How does an antibody grip a helical surface where small alanines and a leucine lie among polar and acidic side chains? It has to cover the nonpolar patches while leaving the polar groups either a partner or access to water. That is the problem posed by this site on an EthD family reductase from Arthrobacter zhangbolii.

The target sequence: MHTLVVLYGHPLDHDAFRTHFTTVHLPLARNIPGIRGFRHSHRLTAPEGTAPYFALFEADFDDEPAMQEAMTTAEGQLANADIPNFASGGVTVFTYRR

The starting antibody Fv: VH: EVKLEESGGGLVQPGGSMKLSCAASGFFFSWYIMDWVRQSPEKGLEWVAEIETKARNYAIHYAESVKGRFTVSRDDSKSSVYLQMNSLRAEDTGIYYCSGGVFVYWGQGTLVTVSA VL: QVVLTQSPGIMSASPGEKVTITCSASSSVVGIYWFQQKPGTSPKLWIYSTSNLMSGVPARFRGSGSGTSYSLTISRMEAEDAATYYCQQRQYGTITFGGGTKLEIK

In silico complex, binder last:
């Protein structure tokens, strides 16, 4: 199992981010072939102060080759291309094996 | 936001060569599959070439009509993709678009005219 | 290579009419992409993977089909829908477009 992680920095407009993320971006991401499961939140907290990131997305794939293949599909490319429409605080992307 | 701007088009004689450039602005350029598509009144839209991302080892695909004559390349550090066109023919005349993200983003196009 | 044949080549529709544009593939494909192009502008991806509307595309548009037979439908024509529509297939690294359908408003 191989997991893709996207961390979103704090955007200029929190409500606009939440609306676009839930109504546009997540439906695009759900169409990506080969996703075995995914998790997300736009309500991150920290023990004190503001969390260092605003939102989190994770997607599971069978393995790293399956993840790479999914990102080359039309659906994967469309999901990537949507990020600039709402992610004014930037993104940090990494993966891990579990 | 991603913007794409093609350049390098113009008039060229049959058998000549020309290099097109496409400059992107916005972040994540290295994540996008990039394509060249041309358009003419006679043929409409015609896919020309594709270059994939670093994760896919920059794999390249060509339409049969241009194989051996055209070379696509990219430079992620400059957010740019290129099309080297050699042995040009009259049927290569058209507006050449740079497109990214599996045809999500399009430039405005650059005109290539192949005429004696 | 897969040849896409669009029908009709040109059509007109009055406001409020239902419009159907067809795209026929020479062999079975797994899905079709639709593009809208207005004069003097670049094509826009309109419908992806047969039936999914791009963000900002009006709900009156619908894509459908499978195998070799696909269509784009506008439930109620509006003046802003006048454009040329292209279908595209993208299977096995081979990409082809249909010849286009010019849709005019009466």
């Amino acid at each position: 199992m191989h997991t893709l992680v996207v961390l979103y920095g704090h955007p200029l407009d929190h409500d606009a981010f939440r609306t676009h993320f839930t109504t546009v971006h997540l439906p695009l991401a759900r169409n990506i072939p080969g996703i075995r499961g995914f998790r997300h939140s736009h309500r991150l907290t920290a023990p004190e102060g503001t969390a260092p990131y605003f939102a989190l997305f994770e997607a599971d794939f069978d393995d790293e080759p399956a993840m790479q293949e999914a990102m080359t599909t039309a659906e994967g490319q469309l999901a990537n291309a949507d990020i600039p429409n709402f992610a004014s605080g930037g993104v940090t992307v990494f993966t891990y094996r579990r | 936001e991603v913007k794409l701007e093609e350049s390098g088009g113009g008039l060229v004689q049959p058998g000549g060569s020309m290099k097109l450039s496409c400059a992107a602005s916005g972040f994540f350029f290295s994540w996008y599959i990039m394509d060249w598509v041309r358009q003419s009144p006679e043929k409409g839209l015609e896919w020309v070439a594709e270059i994939e991302t670093k994760a896919r080892n920059y794999a390249i695909h060509y339409a049969e009509s241009v194989k051996g004559r055209f070379t696509v390349s990219r430079d992620d550090s400059k957010s740019s993709v290129y099309l080297q066109m050699n042995s040009l023919r009259a049927e290569d005349t058209g507006i050449y678009y740079c497109s990214g993200g599996v045809f999500v983003y399009w430039g405005q196009g650059t005109l290539v005219t192949v005429s004696a | 290579q897969v040849v896409l044949t669009q029908s009709p080549g040109i059509m007109s529709a009055s406001p409020g009419e239902k419009v159907t544009i067809t795209c026929s593939a020479s062999s079975s494909v797994v899905g079709i992409y639709w593009f809208q192009q207005k004069p003097g502008t670049s094509p826009k991806l309109w419908i992806y993977s047969t039936s999914n509307l791009m963000s900002g595309v009006p709900a009156r548009f619908r894509g459908s089909g499978s195998g070799t037979s696909y269509s784009l439908t506008i439930s109620r024509m509006e003046a802003e829908d006048a454009a040329t529509y292209y279908c595209q297939q993208r299977q096995y690294g081979t990409i082809t477009f249909g010849g286009g359908t010019k849709l005019e408003i009466k």

All structures and outcomes here are computed predictions, and none has been confirmed by experiment. Numbering is sequential along each chain, and antibody residues are labelled heavy or light.

At the start, heavy W31, Y32 and I33 in CDR-H1 lie along target Q77, N80 and A81, while CDR-H3 meets target A74, Q77, L78 and A81. Heavy R56 pairs with target E69, and the light chain helps cover target L78. This design is our first baseline.

What happens if CDR-H3 gains a charge, through G to D at heavy position 101?

Result: The mutant ranks far lower. The glycine just grazes target Q77, and with aspartate the antibody cannot be placed reliably. Perhaps there is too little room here for a side chain.

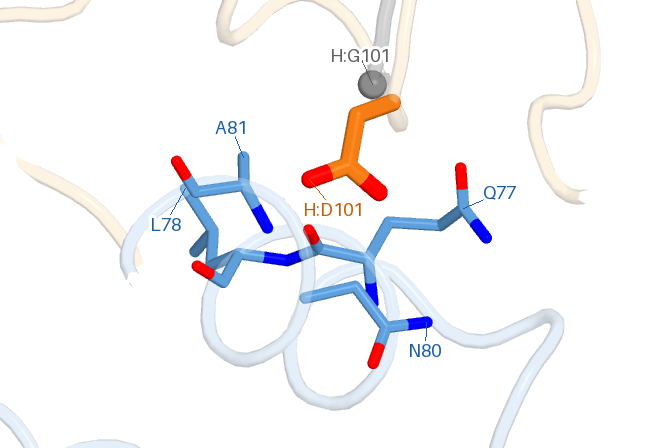
G to D at heavy position 101, overlaid on the baseline pose near target Q77, L78, N80 and A81, with the old side chain gray, the new one orange and the target blue. Dashes in these pictures mark polar contacts in a single prediction; some don't hold up in repeat predictions, and the text doesn't count them.

What does removing a hydroxyl do, with Y to F at heavy position 32?

Result: The modelled interaction gets stronger, and this mutant becomes the baseline. Both rings rest against target N80 and A81. The ring therefore seems to supply the useful contact, while the hydroxyl may cost more to strip of water than it repays.

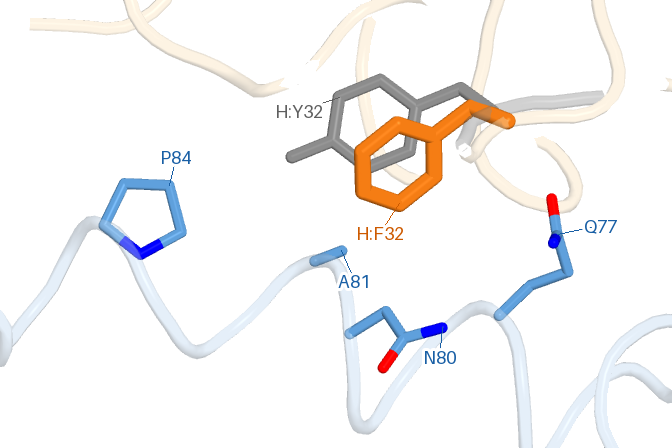
Y to F at heavy position 32, with target Q77, N80, A81 and P84.

How does an aliphatic side chain fare there, with F to L at heavy position 32?

Result: It ranks lower, so phenylalanine stays. Leucine keeps target A81 but loses N80. Elsewhere, heavy F28 gains contact with target I83 and P84, and light Y48 leaves target L28. A flat ring probably spans this stretch of helix better.

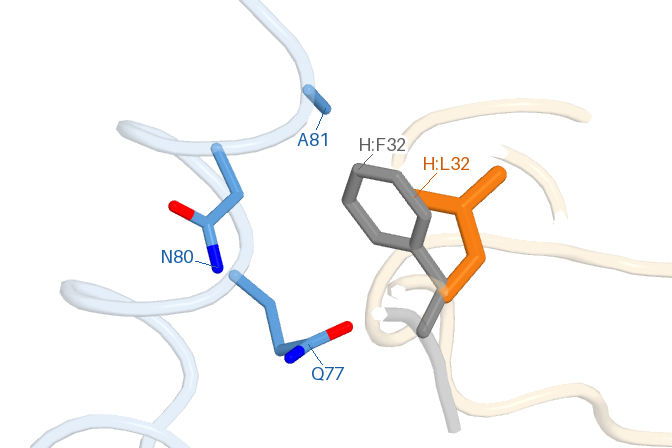
F to L at heavy position 32, beside target Q77, N80 and A81.

Back in CDR-H3, what about V to L at heavy position 104?

Result: This mutation is predicted to be very harmful. Valine sits against target L78 and A81, whereas the leucine mutant has no dependable pose. The longer, differently branched side chain may overfill a snug space.

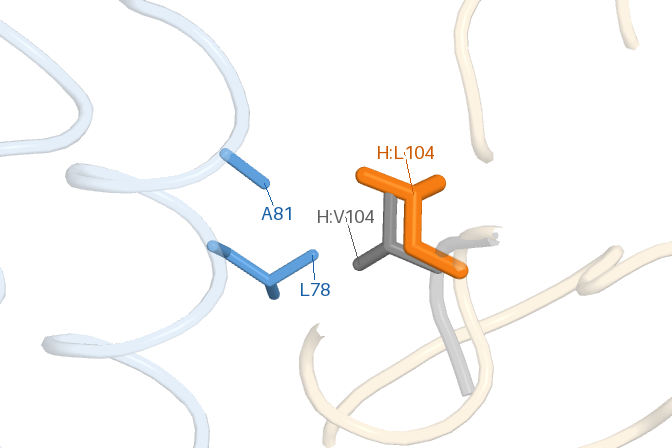
V to L at heavy position 104, facing target L78 and A81.

And in the same loop, V to I at heavy position 102?

Result: The mutant ranks higher and is carried forward. In the baseline, valine lies against target Q77, and isoleucine covers target A74 as well. Its extra carbon plausibly improves the reach to the alanine's methyl group.

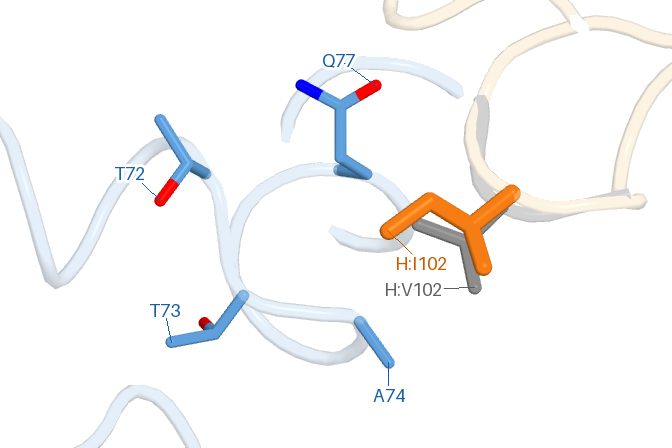
V to I at heavy position 102, with target T72, T73, A74 and Q77.

What would you expect from G to S at heavy position 101?

Result: The modelled interaction gets much weaker. Serine makes a hydrogen bond to the backbone of target Q77, a residue that glycine only brushes, so the contacts alone do not explain the loss. Taken with the aspartate mutant, this suggests that the loop needs glycine's small size or backbone freedom.

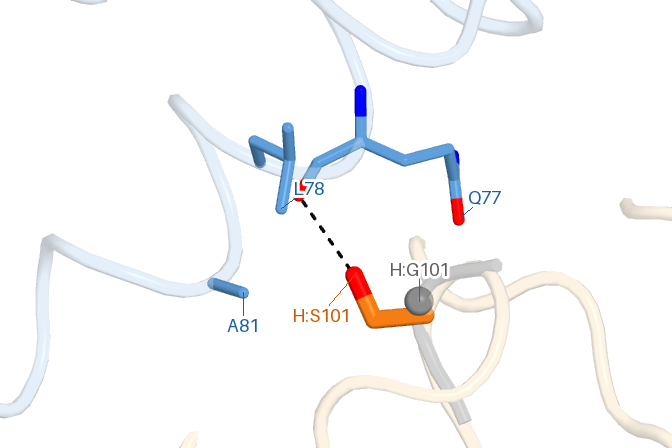
G to S at heavy position 101, near target Q77, L78 and A81.

What if we combine F to W at heavy position 32, I to L at heavy position 102, N to H at light position 52 and S to V at light position 55?

Result: Together they rank far lower. Heavy W32 keeps target A81 but loses N80, and heavy L102 keeps target Q77 but loses A74. In CDR-L2, position 52 still has no lasting contact and position 55 still grazes target V24. The lost packing is a plausible cause, but no single mutation can be blamed.

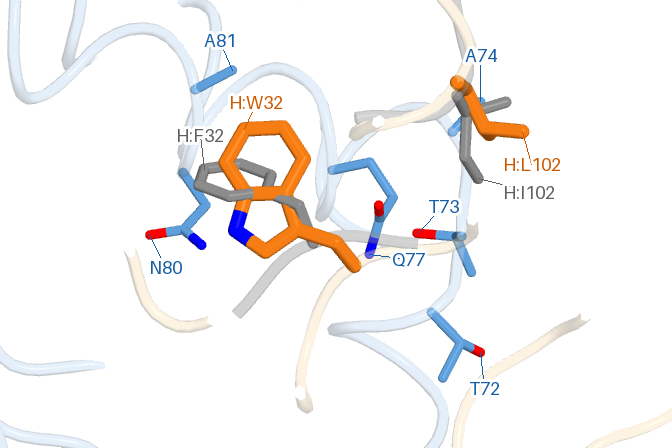
I to L at heavy position 102 and F to W at heavy position 32, with target A74, Q77, N80 and A81.

How does CDR-H1 respond to I to F at heavy position 33?

Result: The change is predicted to be strongly harmful. Phenylalanine preserves the contact with target T72 and the backbone hydrogen bond to target Q77, but gives up isoleucine's packing against that glutamine. A rigid ring apparently fits less well than a compact, branched side chain.

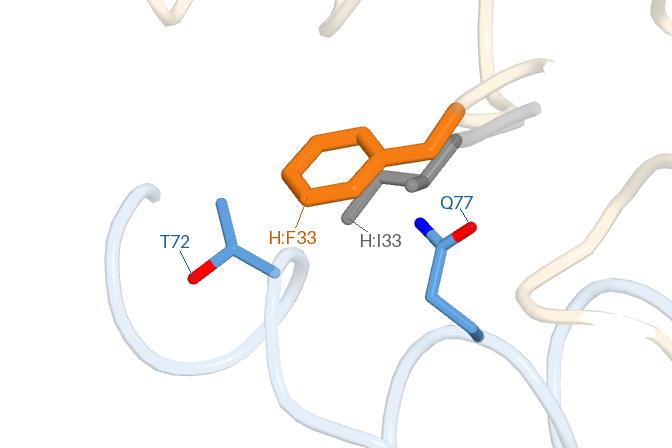
I to F at heavy position 33, beside target T72 and Q77.

What does adding a hydroxyl do, with F to Y at heavy position 27?

Result: This mutant ranks lower. A faint contact from CDR-H1 to target P84 gives way to an equally faint one with target A87, while heavy F28 gains packing against target I83 and P84. These shifts offer no clear explanation.

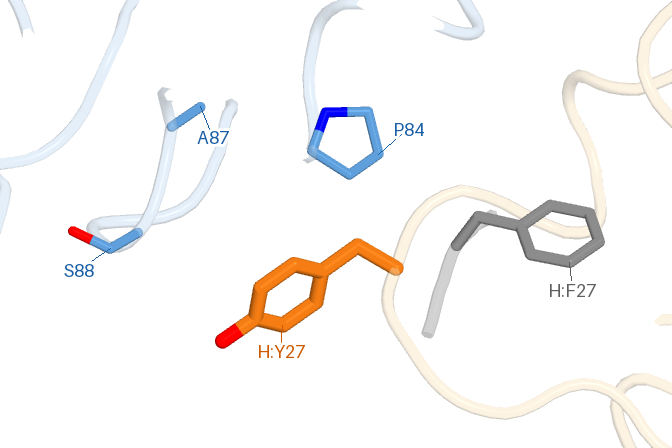
F to Y at heavy position 27, near target P84, A87 and S88.

Moving to CDR-H2, what about T to V at heavy position 53?

Result: The mutation is predicted to be helpful and joins the baseline. Threonine has no consistent target contact, while valine just reaches target T72. Replacing a hydroxyl with a methyl may suit this edge of the interface, though the contact is slight evidence.

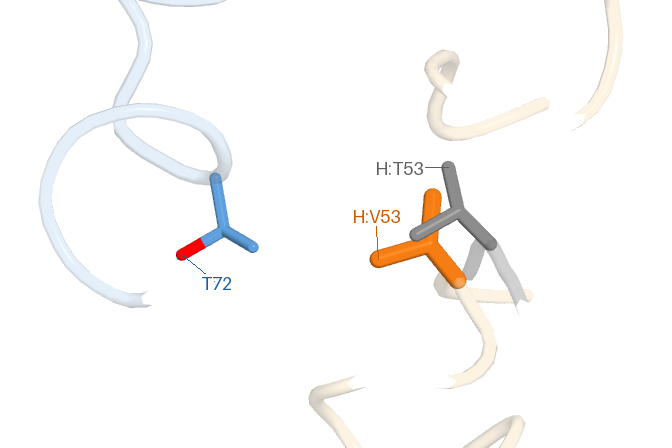
T to V at heavy position 53, with target T72.

What follows when a CDR-H1 ring becomes small and polar, through F to T at heavy position 28?

Result: The modelled interaction gets stronger, giving a new baseline. Phenylalanine leans on target V91, whereas threonine holds no stable contact, so the contacts do not account for the gain. The loop may simply settle better without the ring.

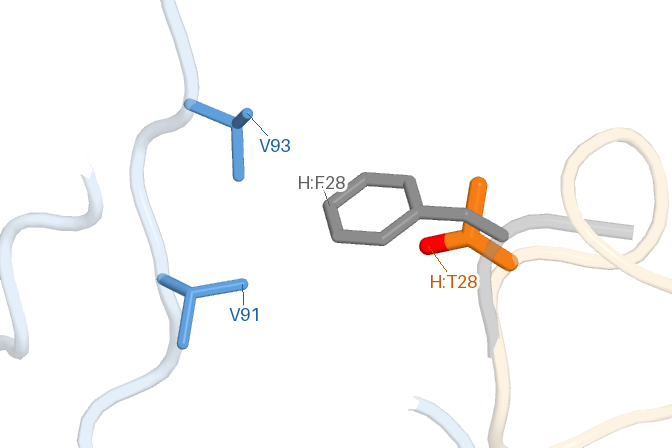
F to T at heavy position 28, near target V91 and V93.

How about F to V at heavy position 27, F to Q at heavy position 32, I to E at heavy position 33 and M to T at light position 54?

Result: The combination ranks far lower, and no trustworthy pose emerges. In the baseline, heavy F27 skims target P84, heavy F32 and I33 cover target T72, Q77, N80 and A81, and light M54 meets target L78. Making so much of that surface polar probably undermines the packing, though the individual effects cannot be separated.

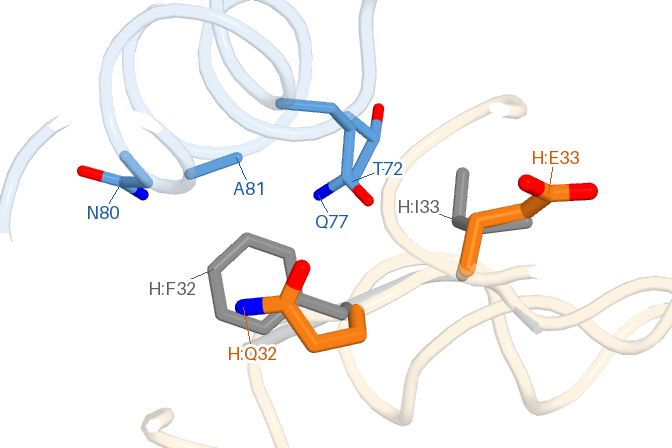
F to Q at heavy position 32 and I to E at heavy position 33, overlaid on the baseline pose with target T72, Q77, N80 and A81.

What comes of T to P at heavy position 28, F to I at heavy position 32, I to V at heavy position 102 and T to I at light position 94?

Result: This set is predicted to be very harmful, and it leaves the antibody's placement uncertain. Heavy T28 and light T94 have no regular target contacts to lose. Giving up the ring over target N80 and the isoleucine beside target A74 is suspect, given the single mutants, and proline might also distort CDR-H1.

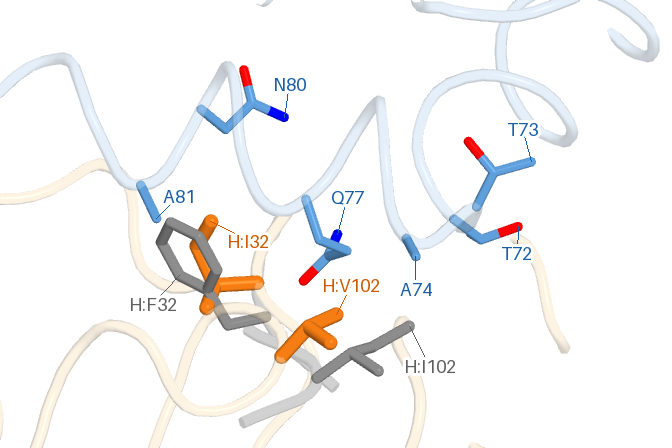
I to V at heavy position 102 and F to I at heavy position 32, with target A74, Q77, N80 and A81.

Where would you rank F to L at heavy position 32, I to L at heavy position 33, Y to F at light position 33 and Y to N at light position 48?

Result: The mutant ranks far lower, without a reliable pose to inspect. Beforehand, both heavy residues press against the target helix, light Y33 brushes target A74, and light Y48 in the framework covers target L78. Heavy L32 is already unfavorable alone, and the other mutations may add to that cost.

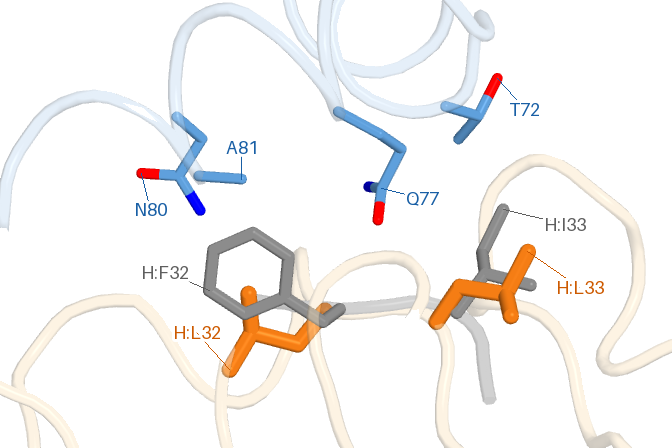
F to L at heavy position 32 and I to L at heavy position 33, with target T72, Q77, N80 and A81.

What happens with E to N at heavy position 52, R to K at heavy position 56, Y to G at light position 92 and T to I at light position 94?

Result: The mutant ranks higher, and all four mutations are kept. Heavy K56 retains arginine's salt bridge to target E69 and its contact with target T72. Heavy N52 newly grazes that threonine, while neither CDR-L3 position engages the target steadily before or after. Removing a negative charge near an acidic part of the target may help, but the credit belongs to the group.

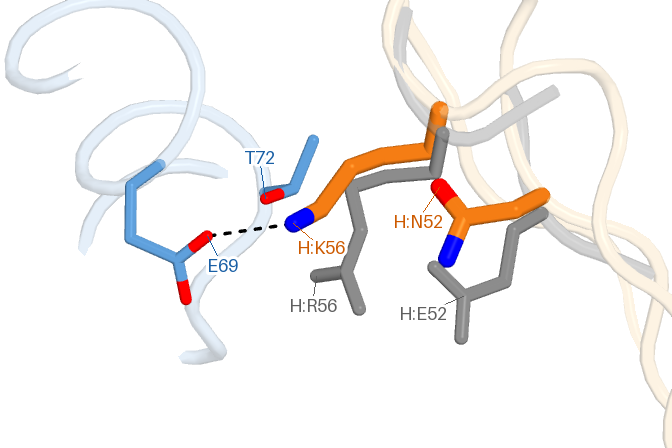
R to K at heavy position 56 and E to N at heavy position 52, with target E69 and T72.

This last mutant is the best design overall, ranking far higher than the start, with a confidently predicted interface. It carries heavy T28, F32, N52, V53, K56 and I102, along with light G92 and I94.

Its sequence: VH: EVKLEESGGGLVQPGGSMKLSCAASGFTFSWFIMDWVRQSPEKGLEWVAEINVKAKNYAIHYAESVKGRFTVSRDDSKSSVYLQMNSLRAEDTGIYYCSGGIFVYWGQGTLVTVSA VL: QVVLTQSPGIMSASPGEKVTITCSASSSVVGIYWFQQKPGTSPKLWIYSTSNLMSGVPARFRGSGSGTSYSLTISRMEAEDAATYYCQQRQGGIITFGGGTKLEIK

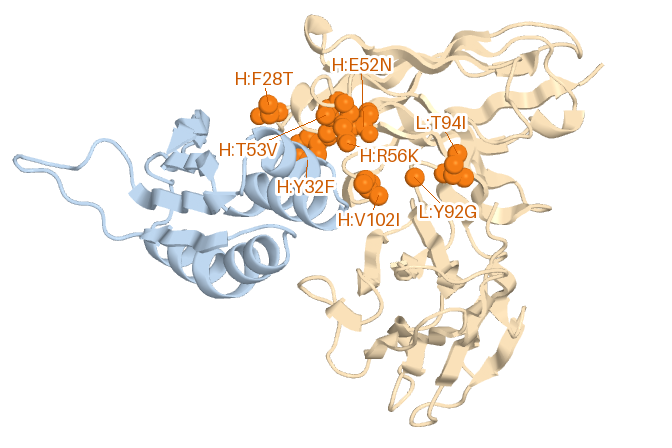
The whole final complex, with the target pale blue, the antibody pale orange and side chains that differ from the start as orange spheres.

So what does this target want from a binder? The predictions favor close, mostly nonpolar packing from target T72 to A81. That means a plain phenyl ring at heavy position 32, glycine at heavy position 101, and beta-branched side chains as in heavy I33, I102 and V104.

Around this core, heavy W31 and I33 make backbone hydrogen bonds to target Q77, heavy Y105 bonds to the backbone of target A81, and light Y48 and M54 cover target L78. A positive side chain at heavy position 56 meets target E69. These supporting interactions persist, though none is tested in isolation. At the edges, the predictions prefer heavy F27 to tyrosine, heavy T28 to phenylalanine and heavy V53 to threonine.

They argue against adding a side chain at heavy position 101, enlarging heavy I33 or V104, replacing the heavy F32 ring with an aliphatic group, and making several core residues polar at once.